Mutating a minibinder against a Clostridium transcriptional regulator

The binder covered a surface where the two ends of the target, a transcriptional regulator from Clostridium, met a central helix and the loop after it. This surface mixed nonpolar side chains with several lysines. All structures and binding effects described here were computed rather than measured.

Target sequence: MIKKILAMLNDGMDFSDKAIARELGLNEEVVRDYKFKLEAGGYIKKEDSDCNISCGEGKKCSCCSASLMPTIVKWSLTEKGKNAINL

Starting binder, 84 residues: SSPEVEALMEELRRVPPLTYDILMESIMEKREREGPSVSMYRVMLEVVSKFEKNLIKEGPEEPENRRLISILRRLRRALERILN

Predicted complex (target, then binder):
């Protein structure tokens, strides 16, 4: 279960709570708990958003002043996480 | 079965989140793929040894890793005594 969650991130799959819950047959609260524990254990980490990516659609882009862009939390797999997948 | 192995597995439960759970998932996955002809202790030994090696590569000087490496090393040695 936990290694499947890590594999989803490693494969570049949708890592939203809903997507993981649907893929693995879990409820979203369980998924949130797994993600919290994986972050706390150092297996995954939140990426900082690049404001250029977040602003791309012809809007005026004001980097740094709009860095609190809603909704997009990007996760990445740490070296510890990659090692866990390959156990 | 082995009291020493059980005690060391319990120590792993007290270490940072999901360490025990990831170890057990890896053991069960490997057991399932290798089938009933391979002893559970052999499967455990292989997974524990790989985990120990990974932690040493990741940074043996960190306090959390030092404790984990110590537990896994003792677990590996206990499993080796059972199998050899």
């Amino acid at each position: 279960m936990i290694k499947k969650i890590l594999a989803m991130l490693n494969d570049g799959m949708d890592f939203s709570d809903k997507a993981i819950a649907r893929e693995l047959g879990l409820n979203e609260e369980v998924v949130r708990d797994y993600k919290f524990k994986l972050e706390a254990g150092g297996y995954i980490k939140k990426e900082d958003s690049d404001c250029n990516i977040s602003c791309g659609e012809g809007k005026k882009c004001s980097c740094c002043s709009a860095s609190l862009m809603p909704t997009i939390v990007k996760w990445s797999l740490t070296e510890k996480g990659k090692n866990a997948i390959n156990l | 079965s082995s009291p020493e192995v059980e005690a060391l597995m319990e120590e792993l439960r007290r270490v940072p989140p999901l360490t025990y759970d990831i170890l057990m998932e890896s053991i069960m996955e490997k057991r399932e793929r290798e089938g009933p002809s391979v002893s559970m202790y052999r499967v455990m030994l292989e997974v524990v040894s790989k985990f120990e090696k990974n932690l040493i590569k990741e940074g043996p000087e960190e306090p959390e890793n030092r404790r984990l490496i110590s537990i896994l090393r003792r677990l590996r040695r206990a499993l080796e005594r059972i199998l050899n």

Initially, the binder's helix 2 lay against target Met1, Ile2, Lys3, Lys37, Leu38, Tyr43 and Leu87, while helix 3 met target Lys80, Asn83, Asn86 and Leu87. Each step mutated the parent, meaning the best design so far, and was compared with it.

Step 1, D21S, left predicted binding about the same. Asp21 in helix 2 had rested against target Ile2, which the smaller serine only grazed, so this contact seemed to matter little. The starting design remained the parent.

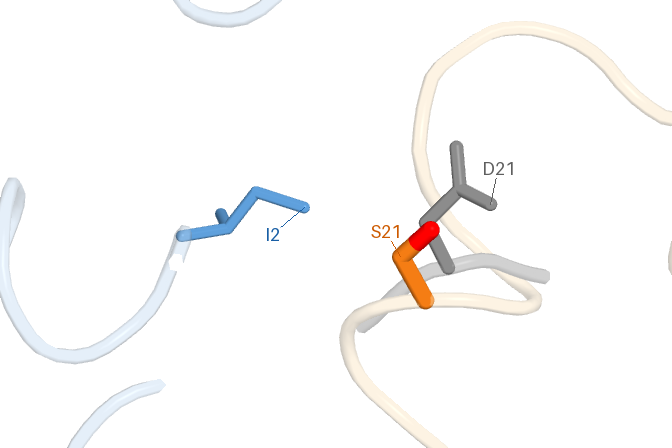
D21S beside target Ile2, with the old side chain in gray, the new one in orange and target residues in blue. Throughout, dashed lines are the polar contacts of just the one model drawn; the text goes by what most predictions agree on, which may be fewer bonds.

Step 2 made T19D+E64Q, and computed binding went up. Thr19 in helix 2 had only brushed target Tyr43, whereas aspartate hydrogen-bonded to it and formed a salt bridge with target Lys80. Gln64 in helix 4 came into light contact with target Ala40, Gly41 and Gly42. Binder Leu55 also settled against target Lys80, and binder Glu58 against target Glu79. Neither mutation was tested alone, so the credit could not be divided. Both were carried forward.

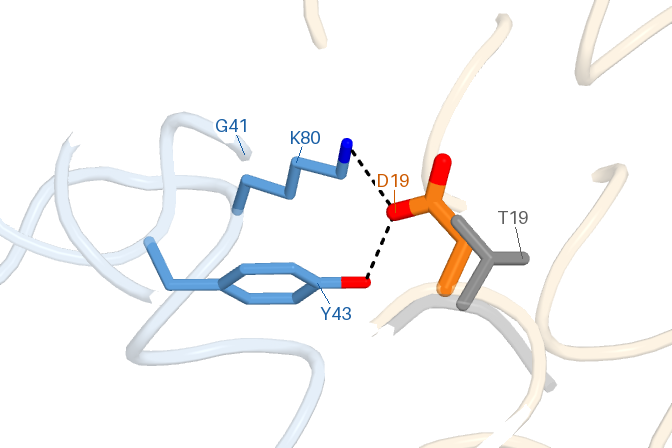
T19D with target Gly41, Tyr43 and Lys80.

In step 3, I22L+E29D+F51L+N65D gave weaker predicted binding. Leu22 in helix 2 kept isoleucine's contacts with target Ile2 and Tyr43 and added Lys3, Ala84 and Leu87. The shorter Asp29 retained a salt bridge to target Lys3 but no longer lay against it. Leu51 still met target Leu87, and Asp65, like the asparagine, scarcely reached target Lys80. Wider contact at position 22 did not make a better design, and the set was dropped.

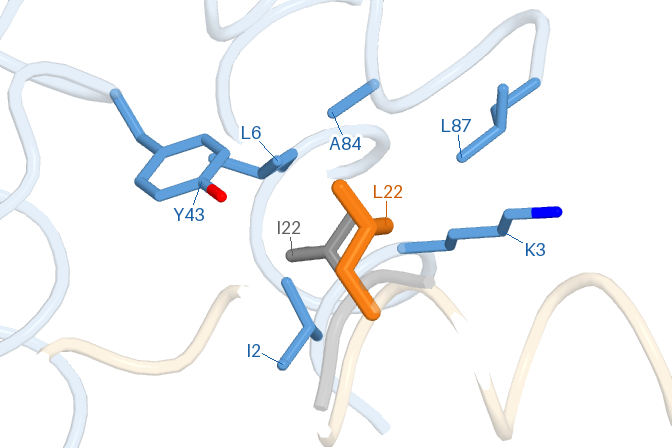
I22L among target Ile2, Lys3, Tyr43, Ala84 and Leu87.

Step 4, E29Q+F51T, was expected to hurt and was not kept. Glutamine replaced Glu29's salt bridge and packing at target Lys3 with a hydrogen bond. In helix 3, threonine hardly reached target Leu87, which Phe51 had pressed against. Either the lost charge pair or the lost nonpolar contact could have been responsible.

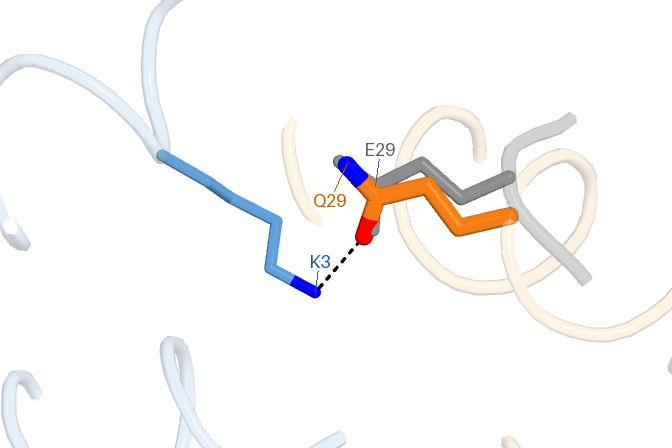
E29Q beside target Lys3.

With D19P+D21G in step 5, computed binding held roughly level. Proline gave up Asp19's bonds to target Tyr43 and Lys80, and glycine barely met target Ile2. New contacts, from binder Pro17 to target Gly41 and binder Val47 to target Leu87, may have compensated. Asp19 thus appeared dispensable, at least in this combination. The parent stood.

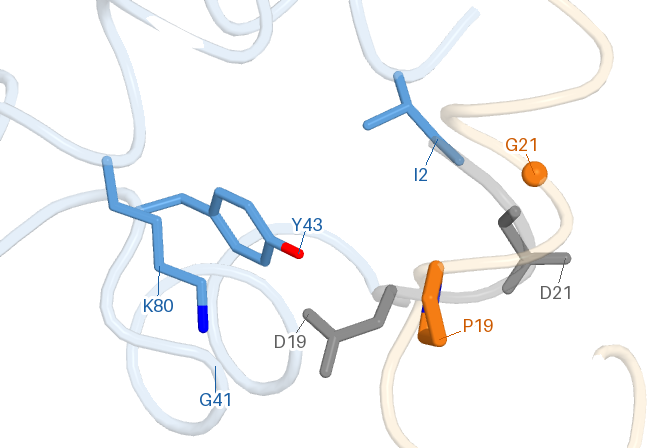
D19P+D21G with target Ile2, Gly41, Tyr43 and Lys80.

Step 6, R31Y, had a neutral predicted effect and was set aside. Although position 31 lay in helix 2, neither arginine nor tyrosine there made lasting contact with the target.

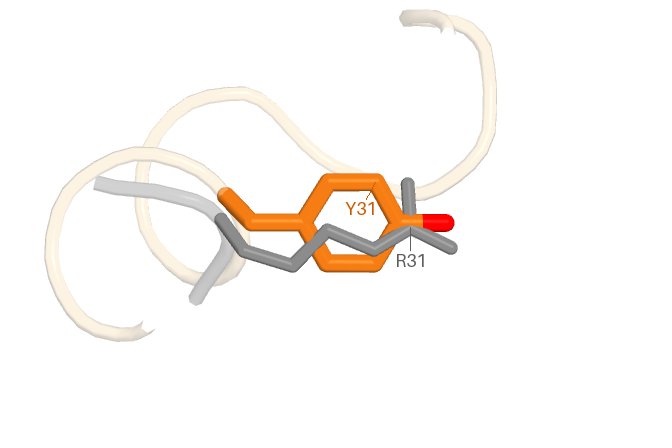
R31Y, with no target residue near enough to draw.

Step 7 introduced E25K+V47L+L55E+E58H, and computed binding went down sharply. Glu25 in helix 2 had hydrogen-bonded to the backbone of target Met1, Ile2 and Lys3. A carboxylate suits the exposed NH groups at the start of a helix; lysine cannot accept those bonds and merely lay against Lys3. In helix 3, Leu47 lost valine's faint contact with target Leu87, Glu55 traded packing on target Lys80 for a salt bridge, and His58 lacked glutamate's hydrogen bond to target Asn83. Losing Glu25 was a plausible but unisolated cause. The set was discarded.

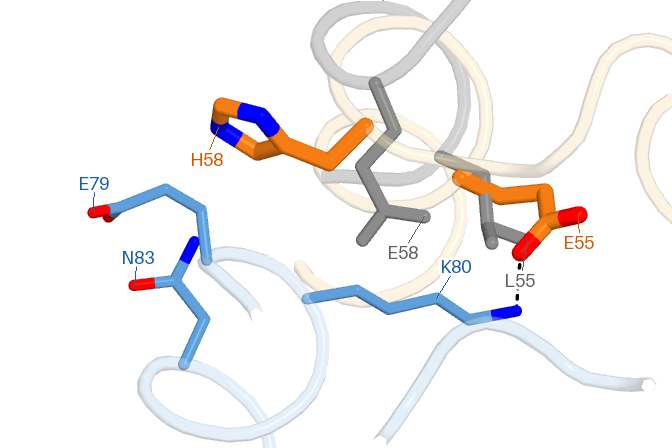
E58H and L55E near target Glu79, Lys80 and Asn83, with the old binder laid onto the new pose.

The E25R+E29A+F51L+E58A variant of step 8 was expected to be a much weaker binder and was dropped. It could not be placed reliably on the target, so its contacts were unknown. It had removed the glutamates that bonded to the target's N-terminal backbone, Lys3 and Asn83, and shrunk the side chain facing Leu87.

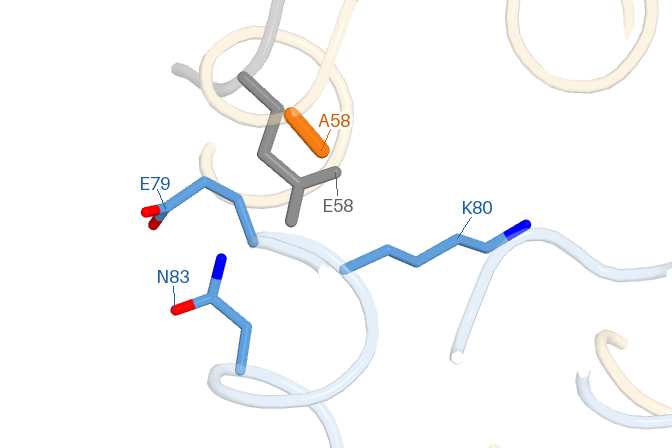
E58A with target Glu79, Lys80 and Asn83.

For P16L in step 9, the predicted effect was positive. Neither residue at this loop position before helix 2 held any contact with the target. Elsewhere, binder Leu18 gained packing on target Tyr43 and binder Asn65 a hydrogen bond to target Lys80, while binder Pro17 left target Lys37. Removing a rigid proline may have let the helices seat differently. This design became the parent.

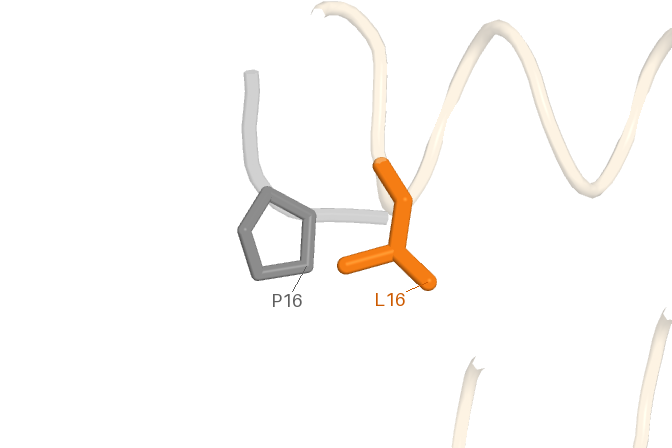
P16L, with the old binder laid onto the new pose and no target residue near enough to draw.

Step 10, E4K, made no appreciable difference to predicted binding. This charge reversal in helix 1 lay away from the interface, and the parent was retained.

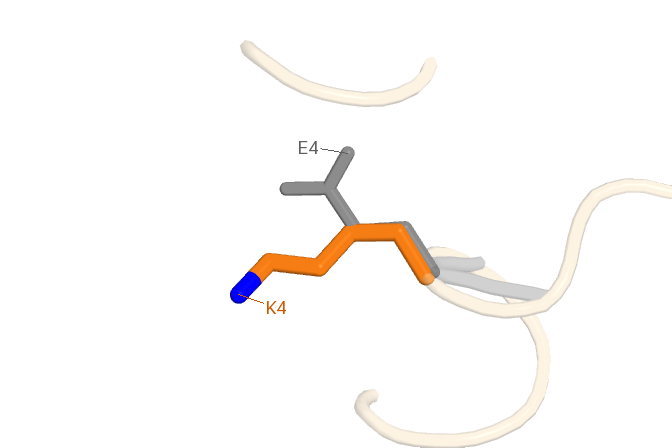
E4K, with no target residue within drawing range.

In step 11, E4K+R13K+D21S+E58L made predicted binding stronger. Positions 4 and 13 in helix 1 stayed clear of the target, and Ser21 again only skimmed target Ile2. Leu58 gave up the hydrogen bond to target Asn83 but stayed against Glu79 and Lys80. Leucine may have suited the hydrocarbon stems of those side chains while removing a negative charge beside Glu79. With E4K and D21S each neutral earlier, E58L was the likeliest contributor, though it was never isolated. All four were carried forward.

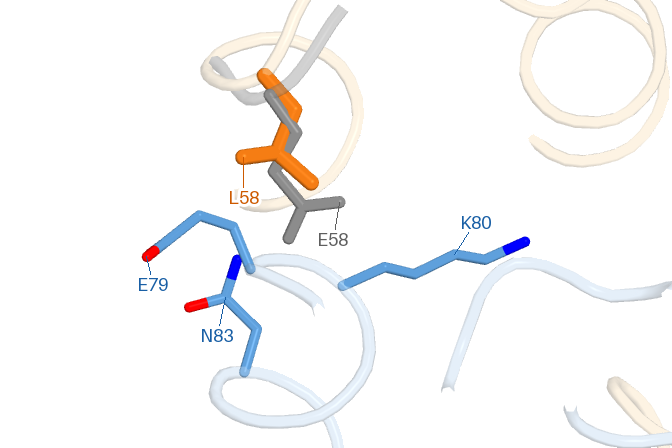
E58L against target Glu79, Lys80 and Asn83.

Step 12, S26E+R33W+L55E+L68V, had a strongly negative predicted effect. In helix 2, Glu26 replaced serine's hydrogen bond to target Lys3 with a salt bridge and still met Leu87, but binder Glu29 lost its packing on Lys3. Glu55 hardly touched target Lys80, which also lost its bond to binder Asn65. Trp33 and Val68 shed marginal contacts. The new salt bridge evidently did not offset the other changes, and none was kept.

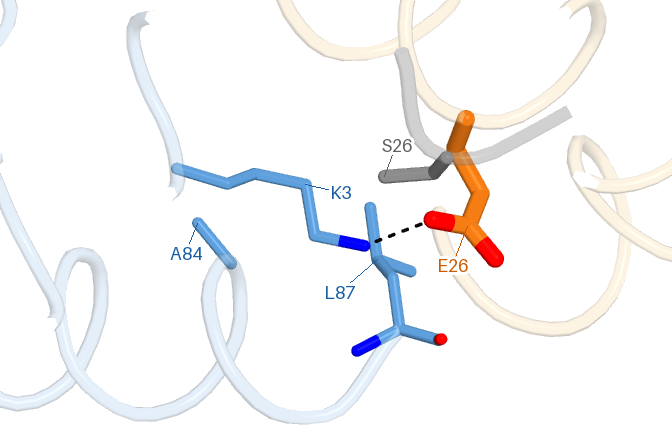
S26E with target Lys3, Ala84 and Leu87.

Computed binding went down with E29D+L58Y+N65D+L68V in step 13. The bulkier Tyr58 lay against target Asn83 instead of Glu79 and Lys80, and Asp29 again kept its salt bridge to target Lys3 without the packing. In helix 4, Asp65 turned a hydrogen bond to target Lys80 into a salt bridge, while Val68 lost its light touch on target Tyr43 and Lys80. Lost packing may have outweighed the added charge pair. The parent stayed.

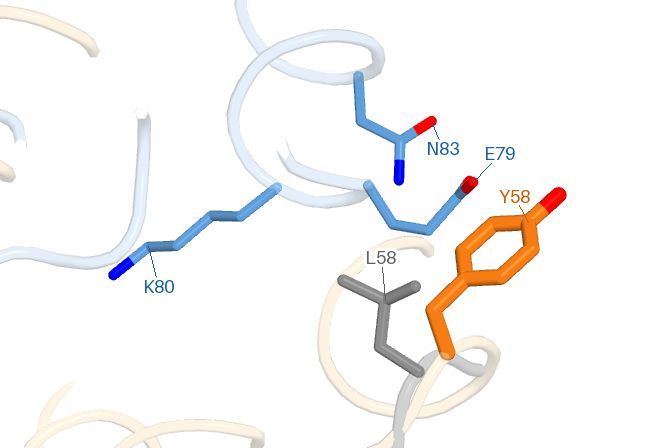
L58Y near target Glu79, Lys80 and Asn83.

Step 14 made L55K alone, and predicted binding was far weaker. Like leucine, lysine lay against target Lys80, but it brought two positive charges together. Binder Asp19 lost its salt bridge to Lys80, and binder Leu18 came away from target Lys37. Repulsion probably contributed, although both designs with glutamate here had also fared poorly, suggesting a preference for an uncharged side chain. Leu55 was retained.

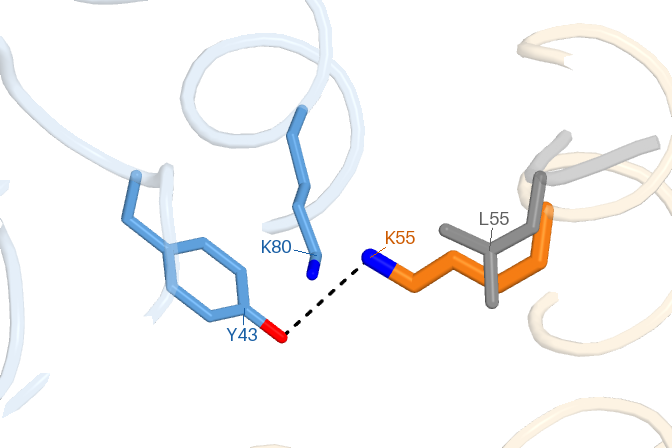
L55K with target Tyr43 and Lys80.

Step 15, S26F, was expected to hurt considerably. Phenylalanine touched target Lys3, Ala84 and Leu87 but could not make serine's hydrogen bond to Lys3. Binder Leu18 lost contact with target Ile2, and binder Glu25 its packing on Lys3. Taken with the glutamate variant, this suggested that larger residues here crowded helix 2 out of position. Ser26 was kept.

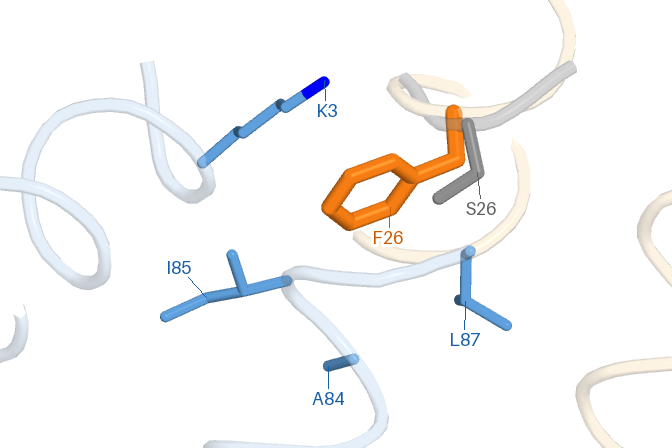
S26F among target Lys3, Ala84, Ile85 and Leu87.

Predicted binding was essentially unchanged by K50E in step 16. Glutamate at this helix 3 position lost lysine's hydrogen bond to the backbone of target Asn86 but still rested on Leu87, so that bond appeared to add little. The parent was unchanged.

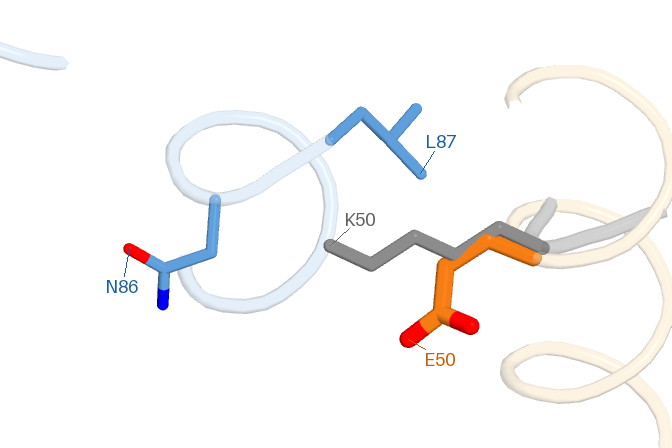
K50E beside target Asn86 and Leu87.

Step 17 combined S26E+L55K, and computed binding went down steeply. No dependable binding arrangement emerged, so contacts could not be read. The result agreed with the earlier losses on replacing Ser26 or Leu55, and the pair was dropped.

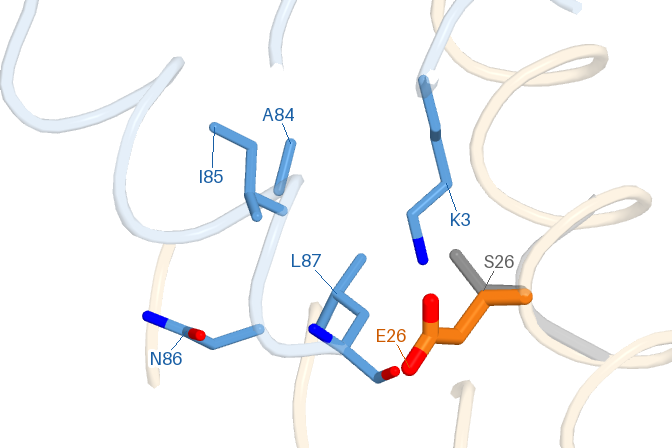
S26E near target Lys3, Ala84, Asn86 and Leu87, with the variant laid onto the earlier design's pose.

The best design was that of step 11, carrying E4K+R13K+P16L+T19D+D21S+E58L+E64Q. Its interface was modelled with confidence, and its predicted binding was far stronger than that of the start.

Final binder: SSPKVEALMEELKRVLPLDYSILMESIMEKREREGPSVSMYRVMLEVVSKFEKNLIKLGPEEPQNRRLISILRRLRRALERILN

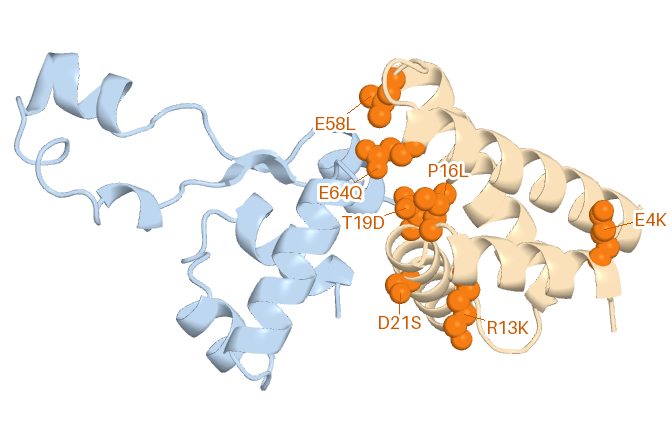
The final complex, with the target in pale blue, the binder in pale orange and side chains that differ from the start as orange spheres.

Overall, the predictions favored nonpolar binder residues over the target's hydrophobic patches: Leu18 and Ile22 on Ile2 and Tyr43, and Phe51 on Leu87. At the target's N-terminus they favored binder Glu25 to accept backbone hydrogen bonds, a small polar Ser26, and Glu29, long enough both to pair with Lys3 and to lie along it. Around target Lys80 they favored leucines at binder positions 55 and 58, with Asp19 and Asn65 as polar partners, though Asp19 appeared replaceable. Leucine was preferred to proline at loop position 16, while positions 4, 21, 31 and 50 tolerated the changes tried.

The clearest things to avoid were a bulky residue at position 26 and a positive charge at 55. Designs with a basic residue at 25, glutamate at 55, or replacements at 29 or 51 also had weaker predicted binding, though always alongside other mutations. An extra salt bridge or wider contact did not reliably improve the predictions when existing packing was lost.